# Substitutions in a minibinder against NusB

The binder covers a mostly helical surface of the gammaproteobacterial transcription antitermination protein NusB, where aromatic and leucine side chains lie among polar and charged ones.

Target sequence: MNVGKANKPRSVARRRAFQALYQWQLAGGTTHEVMSDFLADPDGPAFDQAHFSALVAKAIADPAHWESLMERWVTRSTGQLDPVEKALLIIGLVELAEFPEIPYRVVLNEVVELAKLFGSKQSHAFVNSVLDKAARVLRPLEATSGSARGRHG

Starting binder, 65 residues: MSPDDRRRVERLERLYRALRDALPEDKHEPLREALETLEEIKEHGVADKAELVAALREIFRVADA

The two are predicted to dock like this:
Amino acid sequence: MNVGKANKPRSVARRRAFQALYQWQLAGGTTHEVMSDFLADPDGPAFDQAHFSALVAKAIADPAHWESLMERWVTRSTGQLDPVEKALLIIGLVELAEFPEIPYRVVLNEVVELAKLFGSKQSHAFVNSVLDKAARVLRPLEATSGSARGRHG
Amino acid sequence: MSPDDRRRVERLERLYRALRDALPEDKHEPLREALETLEEIKEHGVADKAELVAALREIFRVADA
């Protein structure tokens, strides 16, 4: 049995943050309004609430920042992205940029698994490709582990 | 319904199908409720964003189970 990984509190926090960001794209709302539906859910799964709150808050505080950042590697307008893919890319970019303690391969693997669950058949390959390119810029030392070239860029 | 609302419903339907295809059949029961909600919205249009959020939350409960 493959236990623990998908049910880890931080992995659940990513899934809940994805759900919050999808809801926000659908219906809008303030950061507080969006988060409250998930933090006040007594029937929901246990999750890392601090990580969930940080992901949602960073994503919604300045969505133009993350959209502008992803445009470096996405050829379509971000307004034309599927909401599943857009939410997952934002989560991945926030973690790559703001959570250096999380290894980049963990970030990519977690987002890819969410894409397999919620996205189209091609979504996981698409989000993996974009975040792999982003990691080369945002995590150059880690993304090129053991390569002197990665130190500079 | 408006073109924006039609696109929102279409996206919820795709999310429903993605979960149906990814999850084993014994987890499909709550998805049937979400489908019924989406079909009602298609019949009378989107009266309130809260209806869309309710359908979305029904879909998400399946993934949380």
């Amino acid at each position: 049995m493959n236990v623990g990984k998908a049910n880890k509190p931080r992995s659940v926090a990513r899934r809940r943050a994805f759900q919050a960001l999808y809801q926000w794209q659908l219906a809008g709302g303030t950061t507080h309004e969006v988060m409250s539906d998930f933090l006040a859910d007594p029937d929901g799964p246990a999750f890392d609430q601090a990580h969930f709150s940080a992901l949602v808050a960073k994503a919604i505080a300045d969505p133009a920042h993350w959209e502008s950042l992803m445009e470096r590697w996405v050829t379509r307008s971000t307004g034309q992205l599927d909401p599943v893919e857009k939410a997952l890319l934002i989560i991945g970019l926030v973690e790559l940029a703001e959570f250096p303690e999380i290894p980049y391969r963990v970030v990519l693997n977690e987002v890819v698994e969410l894409a397999k669950l919620f996205g189209s058949k091609q979504s996981h390959a698409f989000v993996n490709s974009v975040l792999d390119k982003a990691a080369r810029v945002l995590r150059p030392l880690e993304a090129t582990s053991g390569s002197a070239r990665g130190r500079h860029g | 319904m408006s073109p924006d609302d039609r696109r929102r419903v279409e996206r919820l339907e795709r999310l429903y199908r993605a979960l149906r295809d990814a999850l084993p059949e014994d987890k499909h029961e709550p998805l049937r409720e979400a489908l019924e909600t989406l079909e009602e919205i298609k019949e009378h249009g989107v009266a309130d964003k809260a209806e869309l959020v309710a359908a979305l939350r029904e879909i998400f409960r399946v993934a949380d189970a």

The surface includes target Phe18, Gln19, Tyr22, Gln23 and Leu26, together with target Pro83, Leu117 and Phe118. The binder meets it mainly with helices 1 and 3. All structures and effects on binding described here are computed predictions, not measurements. Each variant is made from, and compared with, the baseline, meaning the best design so far. Residues belong to the binder unless marked as the target's.

## 1. Leu15 to Ala, Asp64 to Glu

Leu15 in helix 1 touches target Tyr22 and Phe118, while Asp64 in helix 3 forms salt bridges with target Arg15 and Arg16. The predicted effect is strongly negative, and no reliable binding pose emerges. Glutamate keeps the charge, so lost nonpolar contact at position 15 is the likelier cause.

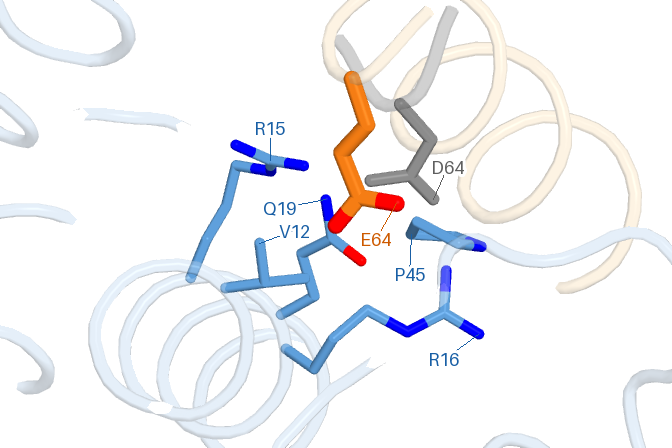
Asp64 to Glu, overlaid on the earlier pose near target Arg15 and Arg16, with the old side chain gray, the new orange and target residues blue. Only one of the repeated predictions is pictured each time, with dashes for its possible hydrogen bonds; a bond that most other predictions lack is treated as absent in the text.

## 2. Ala18 to Leu, Val53 to Ser

Ala18 in helix 1 rests against target Phe118, and Val53 in helix 3 against target Gln23. The pair has a strongly negative predicted effect, leaving the binder's placement uncertain. Crowding by leucine or lost contact at the smaller serine could be responsible.

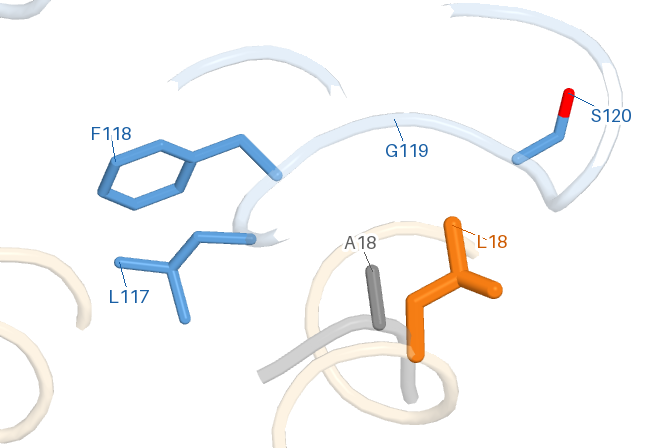
Ala18 to Leu, beside target Phe118 and Gly119.

## 3. Leu19 to Trp, Phe60 to Leu

Leu19 in helix 1 meets target Leu117 and Phe118, and Phe60 in helix 3 sits among target Phe18, Gln19, Tyr22 and Phe118. The prediction is strongly negative, with no dependable pose. Tryptophan may be too bulky, and leucine may underfill the aromatic site.

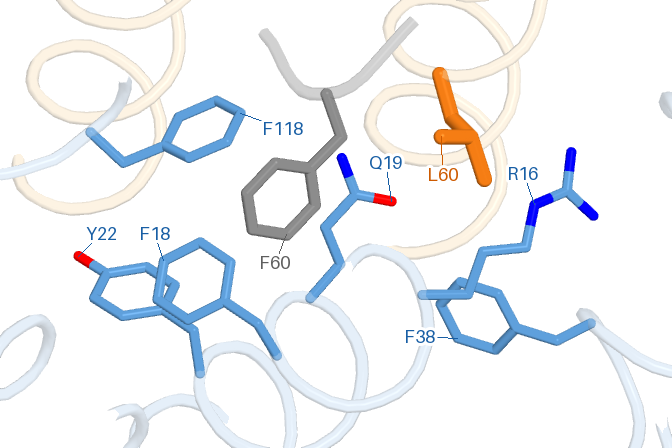
Phe60 to Leu, among target Phe18, Gln19, Tyr22 and Phe118.

## 4. Leu15 to Met, Val53 to Trp

Leu15 contacts target Tyr22 and Phe118, and Val53 contacts target Gln23. A large negative effect is predicted, and the complex is poorly defined. Both replacements are hydrophobic, which suggests a problem of shape or size.

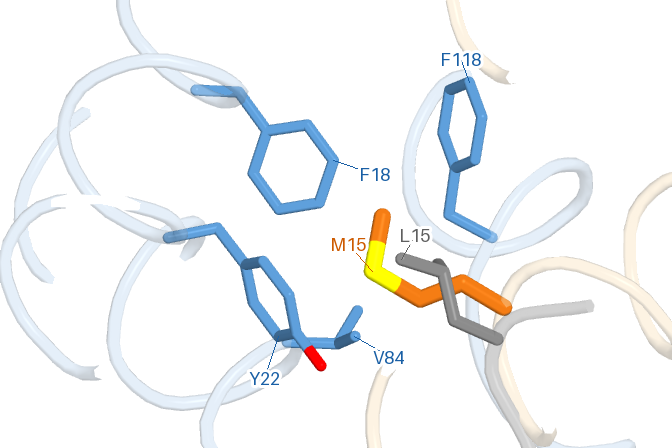
Leu15 to Met, near target Tyr22 and Phe118.

## 5. Arg20 to His

Arg20 in helix 1 makes no consistent contact with the target. The predicted effect is positive, and His20 enters the baseline. Histidine also lacks a steady partner, so the contacts do not explain the gain.

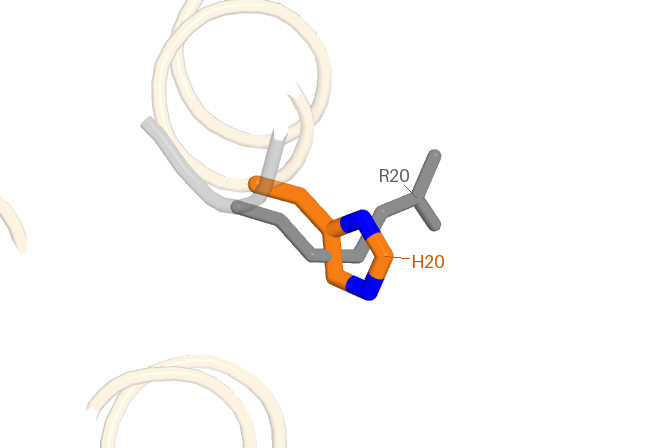
Arg20 to His, with no target residue close enough to draw.

## 6. Leu15 to Asn, Leu56 to Glu

Leu15 lies against target Tyr22 and Phe118, and Leu56 in helix 3 against target Tyr22, Gln23 and Leu26. The computed effect is strongly negative, and the binder cannot be placed reliably. Burying an amide and a charge on this largely nonpolar patch is probably costly.

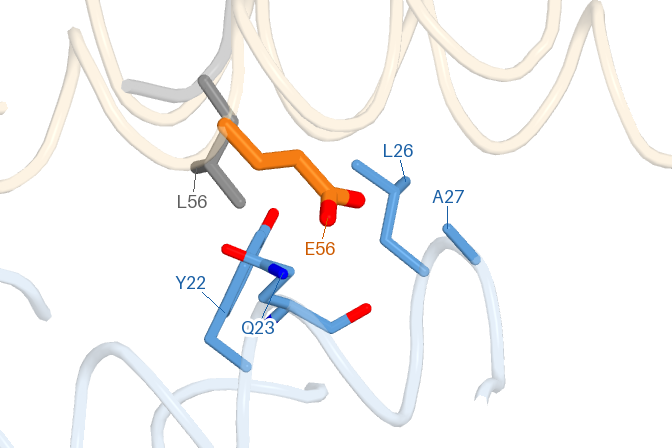
Leu56 to Glu, overlaid on the earlier pose near target Tyr22, Gln23 and Leu26.

## 7. Arg11 to His, Ala18 to Asn

Arg11 in helix 1 touches target Pro83 and hydrogen-bonds through its backbone to target Tyr22. In this baseline, Ala18 touches target Gly119. Together the substitutions have a positive predicted effect, and both are kept.

His11 preserves the arginine's contacts. Asn18 touches target Phe118 and Gly119 and hydrogen-bonds to the backbone of the former, while the Ala63 backbone gains a bond to target Arg15. The new amide bond plausibly helps, although neither substitution is tested alone.

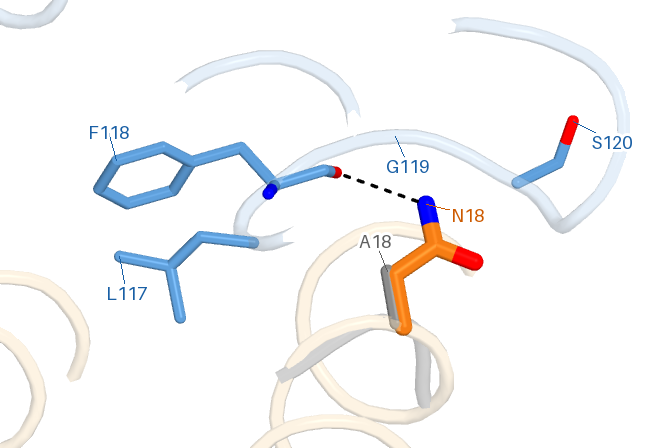
Ala18 to Asn, beside target Phe118 and Gly119.

## 8. Lys49 to Phe, Phe60 to Leu

Lys49 in helix 3 touches target Ala27, and Phe60 occupies the aromatic site. The effect is predicted to be strongly negative. Phe49 finds no steady partner, Leu60 loses target Phe18 and Tyr22, and Leu52 and Leu56 both lose target Leu26. Small gains elsewhere apparently cannot offset this looser fit of helix 3.

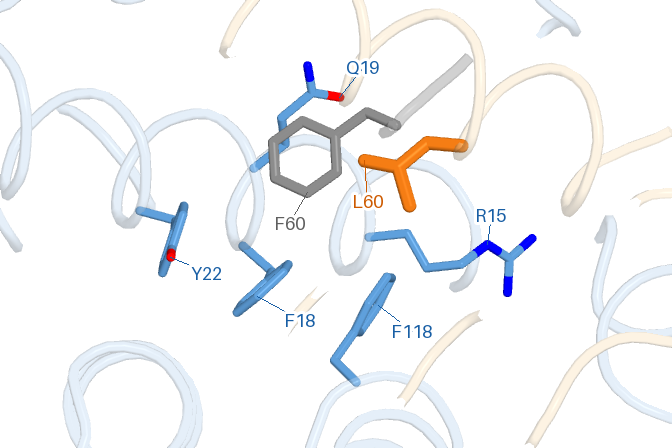
Phe60 to Leu, with target Arg15, Phe18, Gln19, Tyr22 and Phe118.

## 9. Leu15 to Arg, Leu19 to Ile

Between them, these leucines cover target Tyr22, Leu117 and Phe118. The predicted effect is negative and large, with no trustworthy pose. A charge in the nonpolar core is the likelier cause, though isoleucine's branching may contribute.

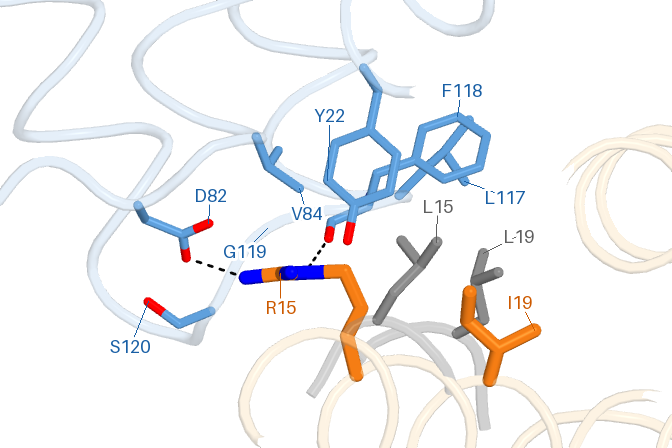
Leu15 to Arg and Leu19 to Ile, near target Tyr22, Leu117 and Phe118.

## 10. Glu13 to Lys

Glu13 in helix 1 has no regular partner on the target. Reversing its charge has a negative predicted effect. Lys13 has no partner either, but Leu52 loses contact with target Leu26, so the influence is presumably indirect.

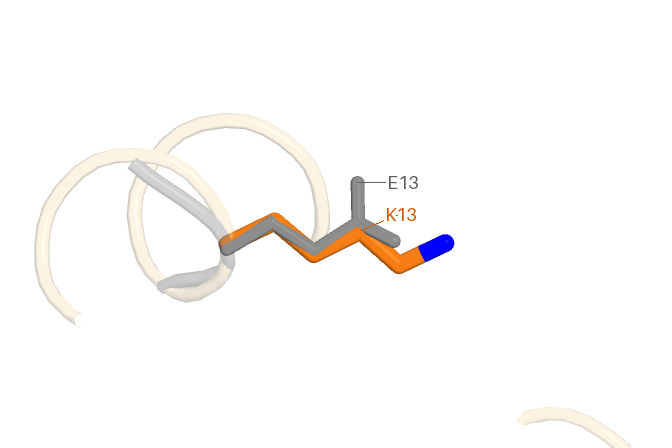
Glu13 to Lys, with no target residue in drawing range.

## 11. Asn18 to Leu, Phe60 to Leu

Asn18 bonds to the backbone of target Phe118, and Phe60 meets that residue and its aromatic neighbors. The modelled effect is strongly negative, and the pose becomes uncertain. Leucine supplies neither a side-chain hydrogen bond nor a ring, and either loss could matter.

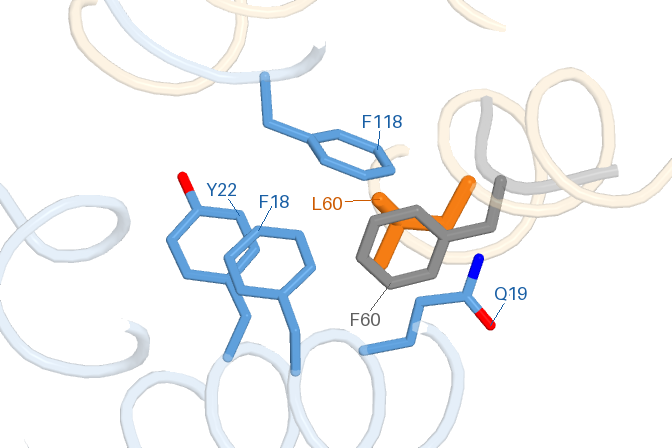
Phe60 to Leu, facing target Phe18, Gln19, Tyr22 and Phe118.

## 12. Leu15 to Phe, Ala22 to Trp, Leu52 to Met

Leu15 touches target Tyr22 and Phe118, Ala22 in helix 1 touches target Leu117, and Leu52 in helix 3 touches target Leu26. Their replacement gives a strongly negative prediction.

Phe15 adds contacts with target Phe18 and Val84, Trp22 only grazes target Lys116 and Leu117, and Met52 keeps the leucine's partner. His11 loses its hydrogen bond, and that of Asn18 moves to target Gly119. The extra bulk may displace helix 1, outweighing the added contacts.

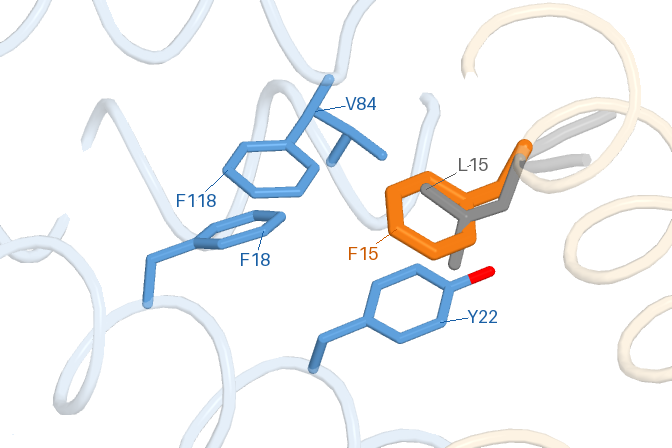
Leu15 to Phe, among target Phe18, Tyr22, Val84 and Phe118.

## 13. Leu12 to Phe, Asn18 to Ala, Phe60 to Tyr

Leu12 in helix 1 rests on target Leu26, Asn18 bonds to the target backbone, and Phe60 fills the aromatic site. The predicted effect is strongly negative.

Phe12 merely brushes target Tyr22, and Ala18 lacks the hydrogen bond. Tyr60 bonds to the backbone of target Gln19 and touches target Phe38, losing target Phe18, Tyr22 and Phe118. Its hydroxyl may draw the ring out of place, but all three substitutions could contribute.

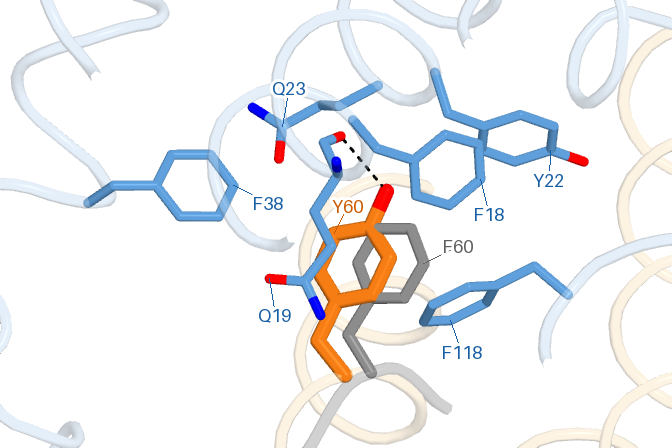
Phe60 to Tyr, with target Gln19, Tyr22, Phe38 and Phe118.

## 14. Asp4 to Glu

Asp4 in helix 1 has no lasting target contact. The predicted effect is about neutral, and the baseline stands. Glu4 keeps the charge and also stays off the interface, which probably explains the result.

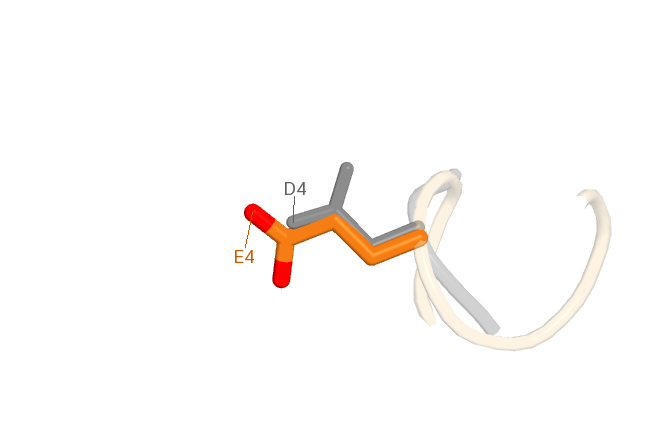
Asp4 to Glu, with no target residue near enough to show.

## 15. Leu15 to Val, Leu19 to Glu, Arg57 to Lys

The leucines cover target Tyr22, Leu117 and Phe118, while Arg57 in helix 3 hydrogen-bonds to target Gln23 and touches target Asp37. A strongly negative effect is computed, with no well-defined complex. Shortening one core side chain and charging another probably matters more than exchanging basic residues.

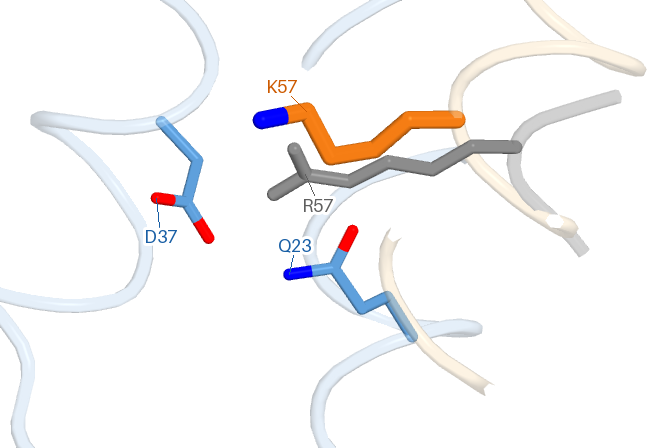
Arg57 to Lys, near target Gln23 and Asp37.

## 16. Leu56 to Ala, Ile59 to Leu, Val62 to Ile

Of these helix 3 residues, only Leu56 steadily touches the target, at its Tyr22, Gln23 and Leu26. The predicted effect is positive, and all three substitutions join the baseline.

Ala56 retains only target Tyr22. Leu12 gains contact with that tyrosine and Arg57 settles against target Gln23, while Asp64 loses its bonds to target Arg16 and Gln19. The smaller alanine may let the helices seat better, though the other two substitutions could act through the binder's own packing.

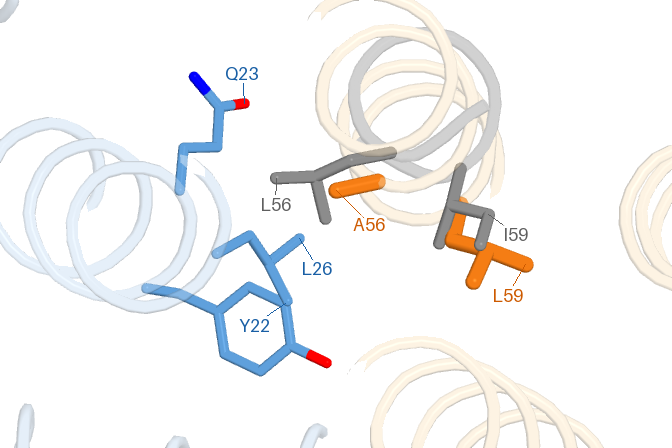
Leu56 to Ala and Ile59 to Leu, with target Tyr22, Gln23 and Leu26.

## 17. Asp64 to Asn

Asp64 forms a salt bridge with target Arg15. Removing the charge is essentially neutral in the prediction, and the baseline keeps aspartate. Asn64 hydrogen-bonds to the same arginine, suggesting that an uncharged polar partner suffices.

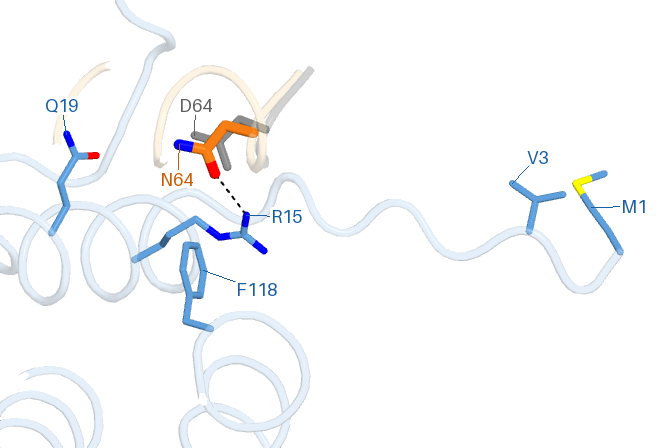
Asp64 to Asn, near target Arg15 and Gln19.

## 18. Ala63 to Trp, Ala65 to Glu

Ala63 in helix 3 touches target Phe118, whereas the terminal Ala65 has no steady partner. For this pair the predicted effect is negative. Trp63 additionally reaches target Arg15 and Leu117, and Glu65 stays free, but Leu19 and Leu23 lose target Leu117. The large ring may displace those leucines.

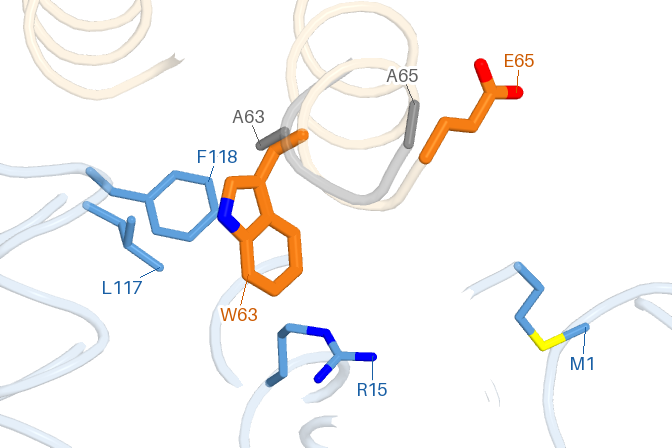
Ala63 to Trp and Ala65 to Glu, with target Arg15, Leu117 and Phe118.

## 19. Arg8 to Lys, Ala65 to Asp

Arg8 in helix 1 lies against target Leu26 and hydrogen-bonds to its backbone, while Ala65 is unengaged. The predicted effect is roughly neutral, and neither substitution is kept. Lys8 reproduces the arginine's contacts and Asp65 adds none, consistent with so little change.

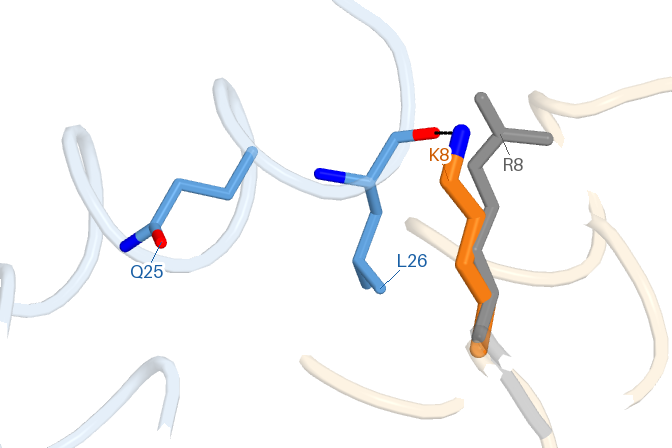
Arg8 to Lys, beside target Gln25 and Leu26.

## The best design and what the target favors

The best design is variant 16: MSPDDRRRVEHLERLYRNLHDALPEDKHEPLREALETLEEIKEHGVADKAELVAAARELFRIADA

It carries Arg11 to His, Ala18 to Asn, Arg20 to His, Leu56 to Ala, Ile59 to Leu and Val62 to Ile. Relative to the start, the predicted effect is strongly positive, and the interface is modelled with confidence.

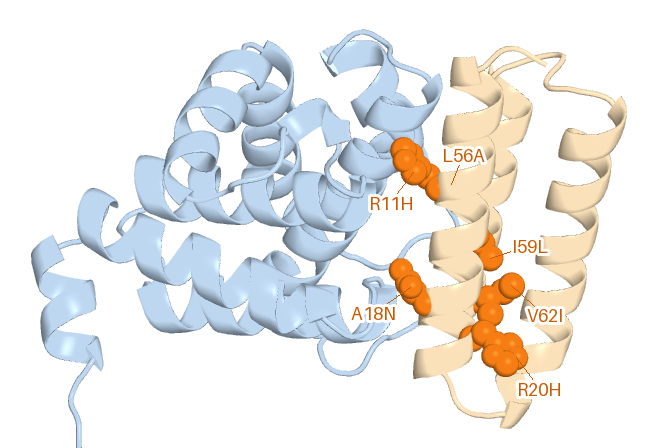
The final complex, with the target pale blue, the binder pale orange and side chains that differ from the start as orange spheres.

The predictions favor a closely fitted nonpolar core, with Leu15, Leu19 and Phe60 covering target Phe18, Tyr22, Leu117 and Phe118, and Leu12 and Leu52 covering target Leu26. Every variant that replaces Leu15, Leu19 or Phe60 fares much worse, although each carries more than one substitution.

Around this core, they favor an amide at position 18 that reaches the backbone of target Phe118, and small residues at positions 22, 56 and 63, again on evidence from combined substitutions. Arginine or lysine serves at position 8, and aspartate or asparagine at position 64, opposite target Arg15. Positions off the interface, such as 13 and 20, also matter for reasons the contacts leave open. Above all, the predictions favor keeping charged and polar side chains out of the core and avoiding large new aromatic ones along its rim.